# Tuning a nanobody interface against adenylate kinase

The target was adenylate kinase from Micavibrio aeruginosavorus.

Target sequence: MPKPTASNRIAIIGPSSSGKSTLAGNLSHMLEAPVLHLDQLAHIPHSNWKRQPSDFIVLEQRKFMLDNERWIIEGNYSVCMPERFDHADTVIWCDPSLAGCIYRYIKRCIEGDKNRAGALDGAKGEFSIELIKFTLNTYPKNKLKYANLIAQAPHLKLLHLKTFKDIKQFKL

Starting nanobody, numbered sequentially rather than by an antibody scheme: EVQLVESGGGVVQPGGSLRLSCVASRIISSDDIMAWYRQTPGNQRDWLATIAIGDNTKYADSVKGRFTVSRDNAKNTVYLQMNSLRPEDTALYYCRDRSNDYWGQGTLVTVSS

Predicted complex (target, then binder):
């Protein structure tokens, strides 16, 4: 007999192209829980008062957590992680290798050109050397940062997914 | 299935030192988050120390400065060096692999005069 799980308030973190957004959507459907994608908050215009985007994201995350008993929050914004981790019961860390992240990014760019109907517009600028350089520079720092934040939250159930196969096949 | 086996527990006088070992039956990845806990009868397990990637460590306030967590990935072993032991450190000590969600069976530490 399955015991009640503590997977009601789930944080999902990991590098870009790790599949965390897809995982969040699948879990939202399975758990019937709302999902907040933090990257989407960064594109919401503020009202008429200038604020740093992180302040806005912190407040919106807090509201989301207050409004929902069950939730999934996907994203990396480090300034938001301590409060999120305090209220979460579970963290899913999508932690594939750096080489795998780069390979998957390049592969998706190549396959996206072939699979998209408007590939002419998408082909220009879809591949970015700057994004690869950014990933190379930030991946080890972010991995260390995430591990340290998880280490400070001993109450969290950790689901540490180290390969794209693990992430794709993940089930609660 | 991973098994974690703690050892090094025993009886020690106040002010003494012990070194606990936790050996995994499978290779521990350097990326795994490993931790030590302790438990007294009738109480919840108390978190003591965590070692994460890059050998970054975190400690509970109650043991900071007295306990040191370390690991030797070539030996699939995590250590807890316990110094300046006090009677309140008497407990069953557990190793946990947080990345794979495994617990050891525990090793008993008794600090008494």

All structures here were modeled, so every effect on binding is a prediction, not a measurement.

## CDR2 and the target helix

The first mutant carried N56Y in the nanobody's CDR2, where the asparagine only grazed target L144 and N148. It ranked better and became the parent sequence. The tyrosine lay against target N148, A151 and Q152 and hydrogen-bonded to Q152. Its broad ring probably covered helix surface that the shorter asparagine had left exposed.

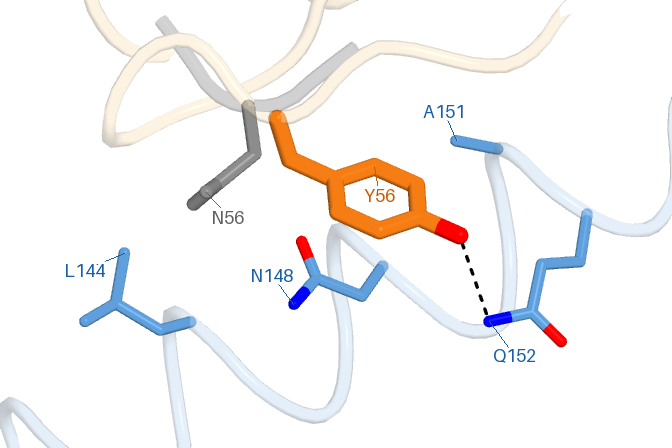
N56Y beside target L144, N148, A151 and Q152, with the old side chain gray, the new one orange and target residues blue. Only one of the repeated predictions is pictured each time, with dashes for its possible hydrogen bonds; the text follows the consensus of the predictions, so the two can differ.

## The flanking loops and the middle of CDR2

D32T replaced a CDR1 aspartate that formed a salt bridge with target K162. The mutant ranked worse and was set aside. Threonine hardly reached the lysine, and binder I33 lost contact with target L158. The likely cost was giving up a polar link to K162 with nothing in its place.

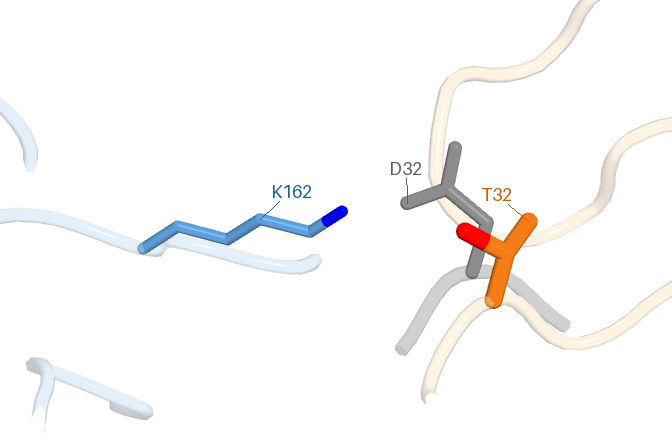
D32T beside target K162.

D31G+S99F altered both CDR1 and CDR3. Binder D31 had packed and formed a salt bridge with target K143, while lying near the like-charged target D95. Binder S99 had packed against target H160 and hydrogen-bonded to it. The result was a large predicted loss, and the pair was dropped. No reliable binding pose emerged, and this mutant alone could not show which swap was responsible.

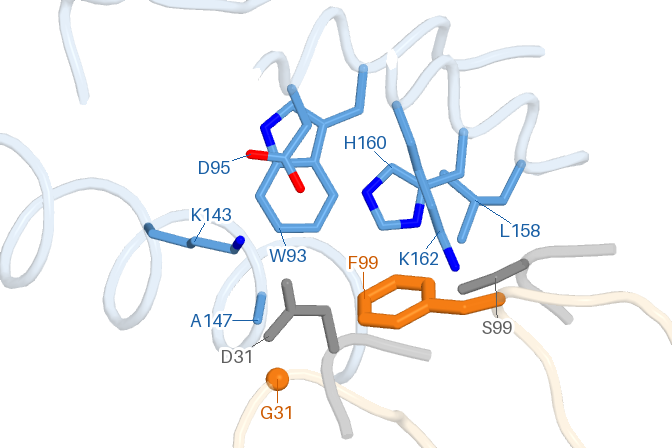
D31G+S99F with target residues including D95, K143 and H160.

A52L enlarged a CDR2 alanine that rested on target A147. It ranked far worse than the parent sequence, which was retained. The complex could not be modeled with confidence. Two alanines in contact imply closely approaching backbones, so there was probably too little room for leucine.

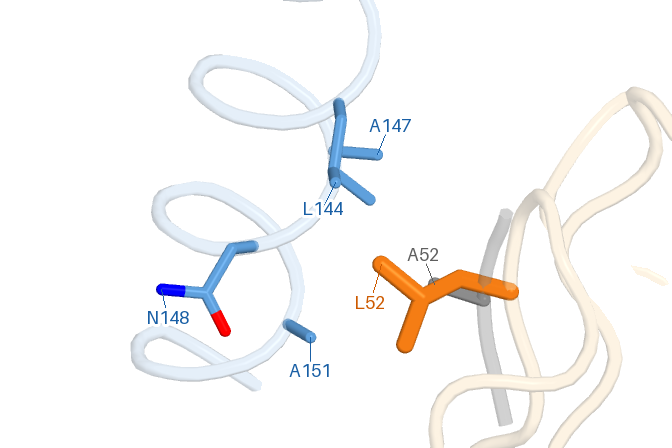
A52L beside target L144, A147, N148 and A151.

S99F was then made alone, again replacing the serine bonded to target H160. It was predicted to diminish binding greatly and was discarded. Once more there was no dependable pose, so this swap could have accounted for the loss in D31G+S99F. Phenylalanine lacks serine's hydroxyl and may also have been too bulky beside the target strand.

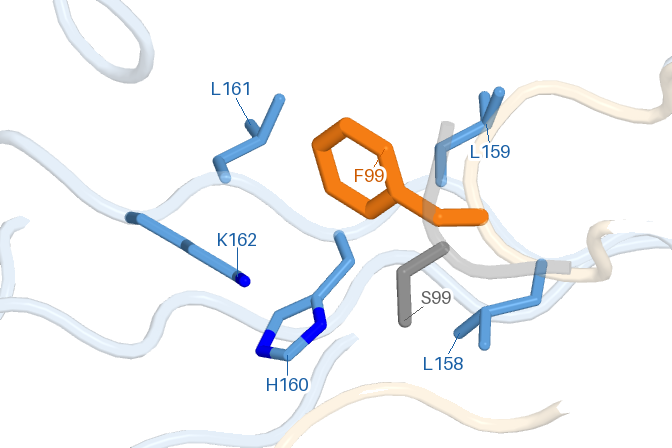
S99F beside target L158 through K162.

D32A+Y56W replaced the binder's salt-bridge partner for target K162 and the tyrosine covering target N148, A151 and Q152. This mutant underperformed badly in silico and was not kept. Its binding pose was uncertain. Alanine cannot hydrogen-bond to a lysine through its side chain, and tryptophan may have fitted the helix less well, but the two effects could not be separated.

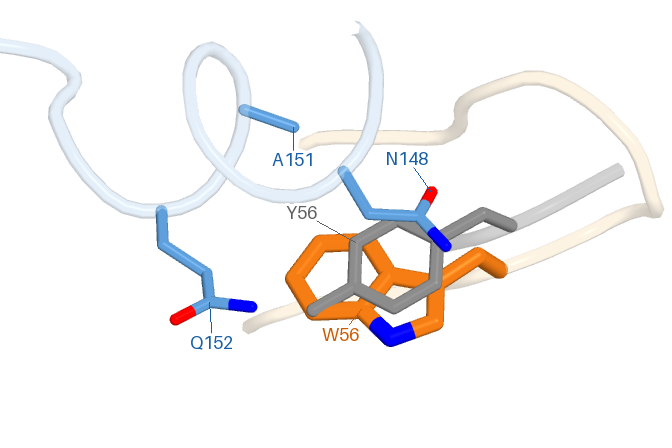
Y56W beside target N148, A151 and Q152.

## Around target A151, Q152 and K162

T50V+K58H changed CDR2 residues that touched target A151 and Q152, respectively. The mutant outperformed the parent sequence in silico and took its place. Each new side chain kept the same partner, although binder A52 lost its contact with target A147, so the contacts did not explain the gain. Valine has a methyl where threonine has a hydroxyl, which might suit the nonpolar A151, but neither swap was made alone.

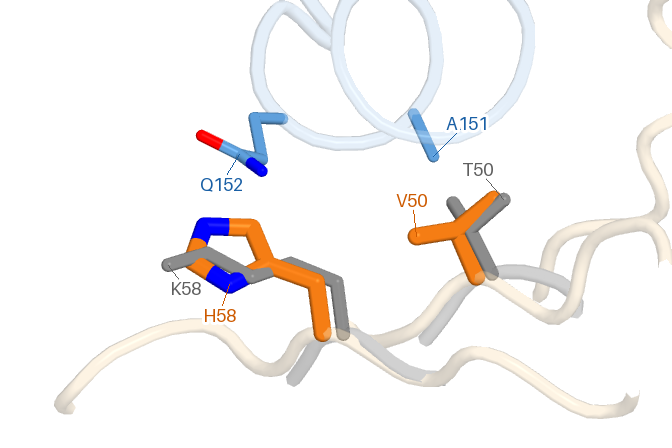
T50V+K58H beside target A151 and Q152.

S29G+Y56F removed two binder hydroxyls. S29 in CDR1 had only brushed target K162, whereas Y56 had packed on the helix and hydrogen-bonded to target Q152. Predicted binding was essentially unchanged, so the parent sequence stayed. Glycine made no lasting contact, and binder D31 gained a salt bridge to target K162. Phenylalanine kept the packing on target N148, A151 and Q152 without the hydrogen bond. The ring therefore seemed to matter more than its hydroxyl, although the new salt bridge could have masked a loss.

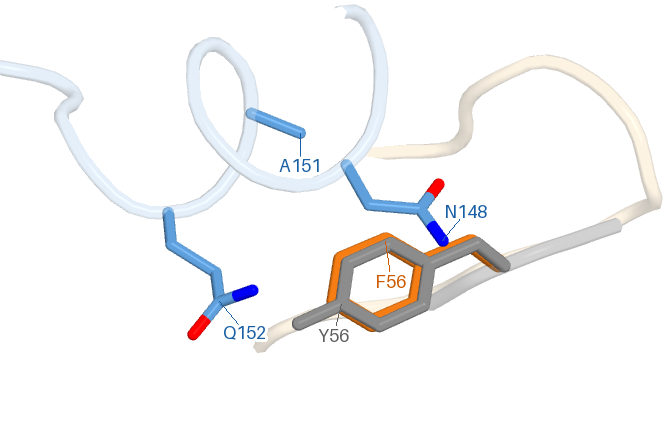
Y56F beside target N148, A151 and Q152.

In S29I+D32N+D55G, the outgoing residues were the serine near target K162, the aspartate paired with that lysine, and a CDR2 aspartate with no persistent target contact. The combination gave a predicted gain and became the parent sequence. N32 hydrogen-bonded to target K162, while I29 and G55 made no stable contacts. Elsewhere, binder I33 gained packing on target A147 and binder I53 on target W93. Binder D31 left target K143, losing its salt bridge but also escaping the like charge of target D95.

The nanobody may have settled more snugly against nonpolar surface, though no single swap could be credited. A neutral amide apparently sufficed at position 32, provided it reached the lysine.

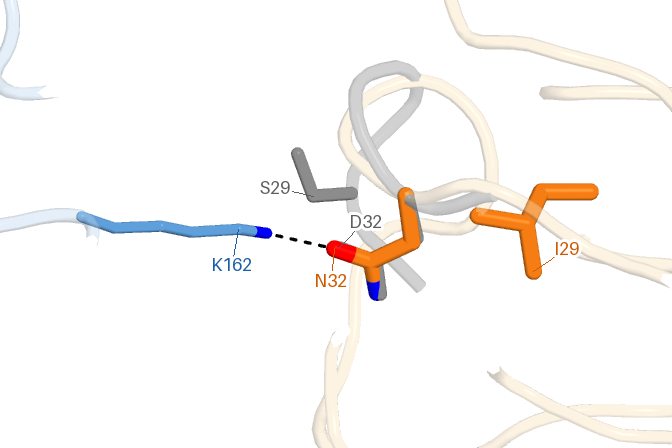
S29I and D32N near target K162.

H58K restored the original lysine in place of the histidine resting on target Q152. The mutant ranked about level with the parent sequence, and histidine was kept. Lysine packed on the same glutamine and added a hydrogen bond to its backbone, with no evident benefit. This hinted that T50V had supplied the earlier gain, although the surrounding sequence had since changed.

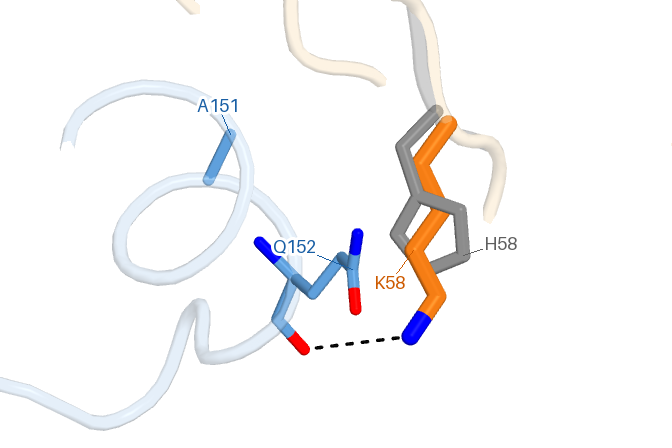
H58K beside target A151 and Q152.

## The helix face and the adjoining loop and strand

G54M+R98A replaced a CDR2 glycine that skimmed target L144 and a CDR3 arginine that hydrogen-bonded to the backbone of target I150, A153 and L156. A large predicted loss followed, and the mutant was rejected. It yielded no trustworthy pose. Arginine can donate hydrogen bonds to several carbonyls where a helix ends, which alanine's side chain cannot do. That was a plausible cause, but methionine might also have disturbed CDR2.

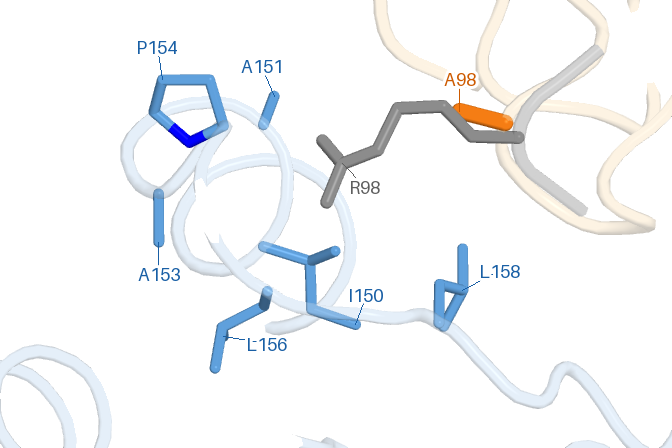
R98A, laid onto the parent's pose, with target residues including I150, A153 and L156.

I53W+Y56L moved aromatic bulk within CDR2. I53 had packed on target W93, L144 and A147, and Y56 on target N148, A151 and Q152. The mutant ranked far worse and went no further. W53 touched target K143 and L144 but neither W93 nor A147, while L56 met only target L144 and N148. Binder I33 also lost target A147. New contacts from binder H58 to target N148 and A151 did not compensate, suggesting that the loop had shifted into a poorer fit.

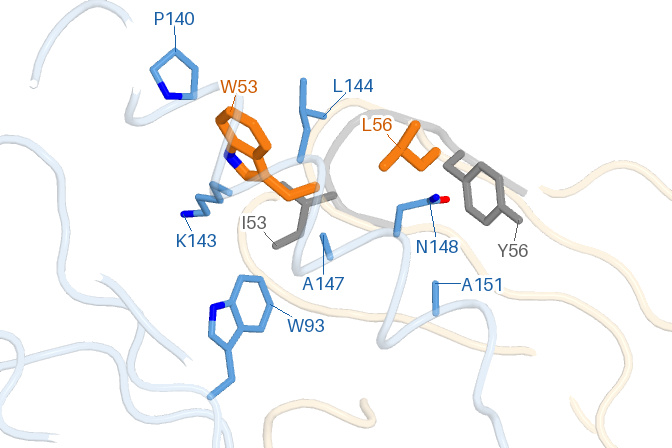
I53W+Y56L with target residues including W93, L144, A147 and N148.

A52P+Y56V+S99T changed the binder alanine on target A147, the tyrosine along the helix and the serine bonded to target H160. Together the swaps were predicted to diminish binding sharply, and none was retained. Proline spread across target A147, N148 and A151, but valine scarcely reached N148, and threonine touched target H160 without a hydrogen bond. Losing the ring's coverage probably hurt, and proline may have strained the loop despite its added contacts.

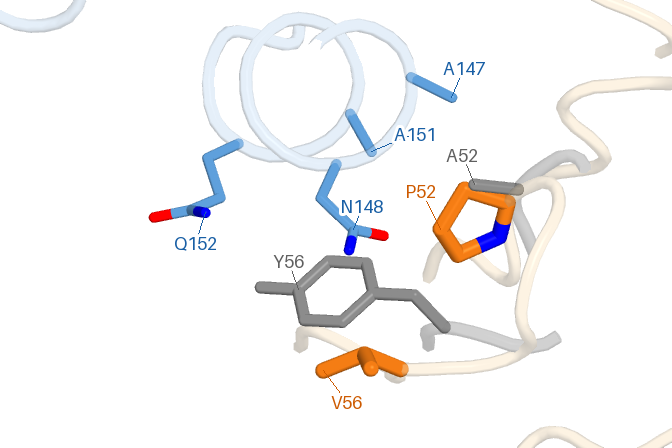
A52P and Y56V beside target A147, N148, A151 and Q152.

V50L+G54A added one carbon each to the binder valine on target A151 and the glycine near target L144. The mutant fell far below the parent sequence in silico and was abandoned. No convincing pose was found. Leucine may have crowded A151, or the loop may have needed a backbone shape that glycine adopts more easily than alanine.

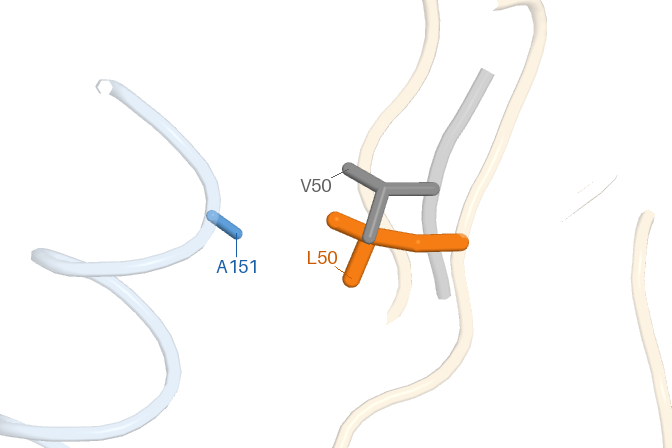
V50L beside target A151.

## CDR1 and its neighbors at the interface

I33Q+R98Y+S99T replaced the CDR1 isoleucine packed on target A147 and I150, the arginine bonded to the target backbone, and the serine at target H160. It ranked worse, leaving the parent sequence in place. Glutamine packed on target A147 and hydrogen-bonded to its backbone, but lost I150. Tyrosine bonded to the backbone of target L156 and leaned on L158, giving up the bonds to I150 and A153. Threonine kept the bond to target H160 and also touched K162. The new contacts seemingly could not replace the lost nonpolar packing and arginine's network.

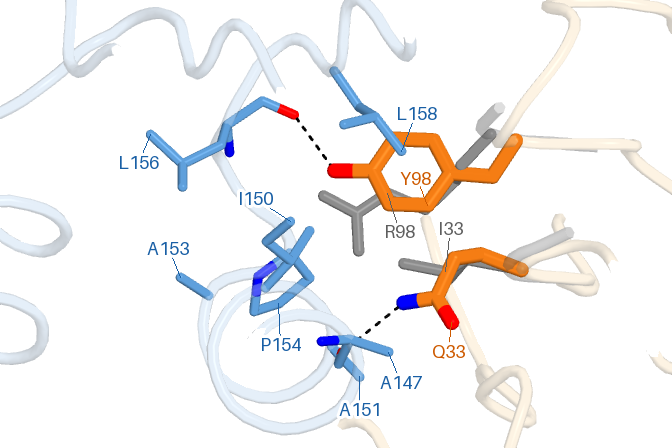
I33Q and R98Y with target residues including A147, I150, A153, L156 and L158.

D31E+G54S+Y56W enlarged three binder residues. D31 by now made a backbone hydrogen bond to target K162, G54 lay just within reach of target L144, and Y56 packed on the helix and bonded to target Q152. The predicted loss was large, and the swaps were not adopted. Glutamate only grazed target H160 and K162. Serine packed on target L144 and bonded to N148. Tryptophan kept tyrosine's packing partners without its hydrogen bond, and binder H58 lost target Q152.

The phenylalanine mutant had also lacked that bond, so added bulk or the lost link to K162 seemed likelier causes. Every mutant replacing G54 had ranked far worse, though always with other swaps present.

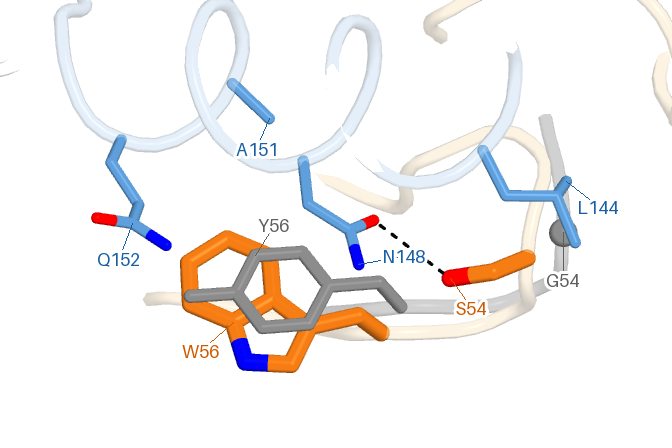
G54S and Y56W beside target L144, N148, A151 and Q152.

I33G+A52S changed two binder residues that touched target A147, with I33 also covering target I150. This mutant underperformed by a wide margin in silico and was discarded. Glycine made no sustained contact. Serine stayed on A147 and bonded to target N148, while binder Y56 lost its bond to target Q152. Removing the isoleucine probably left a gap over nonpolar surface, although serine may have contributed.

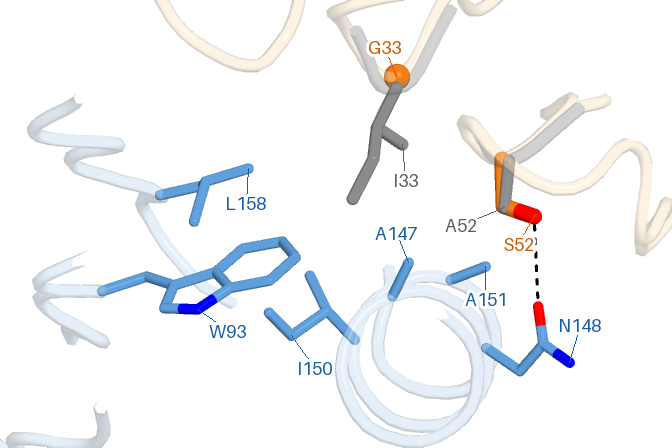
I33G+A52S with target residues including A147, N148 and I150.

I33L exchanged the isoleucine on target A147 and I150 for its isomer. Predicted binding was about the same, and the parent sequence was kept. Leucine held on to target I150 and traded A147 for A151. Considered beside the glutamine and glycine mutants, this suggested that nonpolar bulk mattered more here than the exact branching.

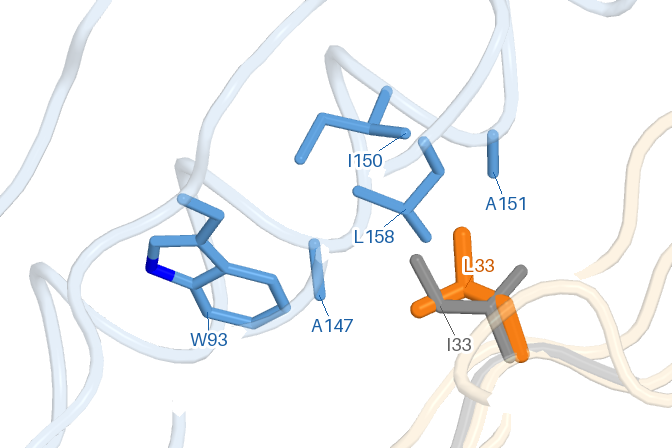
I33L with target residues including A147, I150 and A151.

## What this target wants from a binder

The best design combined S29I+D32N+T50V+D55G+N56Y+K58H. It ranked far better than the starting nanobody, and its interface was modeled with confidence.

Final sequence: EVQLVESGGGVVQPGGSLRLSCVASRIIISDNIMAWYRQTPGNQRDWLAVIAIGGYTHYADSVKGRFTVSRDNAKNTVYLQMNSLRPEDTALYYCRDRSNDYWGQGTLVTVSS

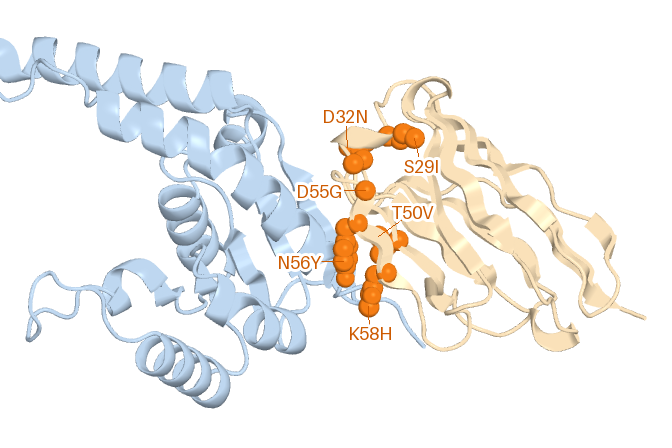
The final complex, with the target pale blue, the binder pale orange and side chains that differ from the start shown as orange spheres.

The predictions favored close, largely nonpolar packing on the target helix from L144 to Q152. On the binder, that meant isoleucine or leucine at 33, valine at 50, alanine at 52 and isoleucine at 53, which also reached target W93. Position 56 was best served by tyrosine or phenylalanine lying across target N148, A151 and Q152. Histidine and lysine were comparable at 58, while framework W47, never varied, rested on target P154.

Around this core, the models favored specific polar links. Binder R98 held the target backbone at I150, A153 and L156, and binder S99 bonded to target H160. Position 32 needed a side chain able to bond to target K162, such as asparagine or aspartate.

The clearest swaps to avoid, each tested alone, were leucine at 52, phenylalanine at 99 and threonine at 32. Combined mutants argued more tentatively against replacing G54 or R98, enlarging 50 or 53, stripping the nonpolar side chain from 33, and placing an aliphatic residue or tryptophan at 56. Extra hydrogen bonds did not rescue predicted binding when the established fit was disturbed.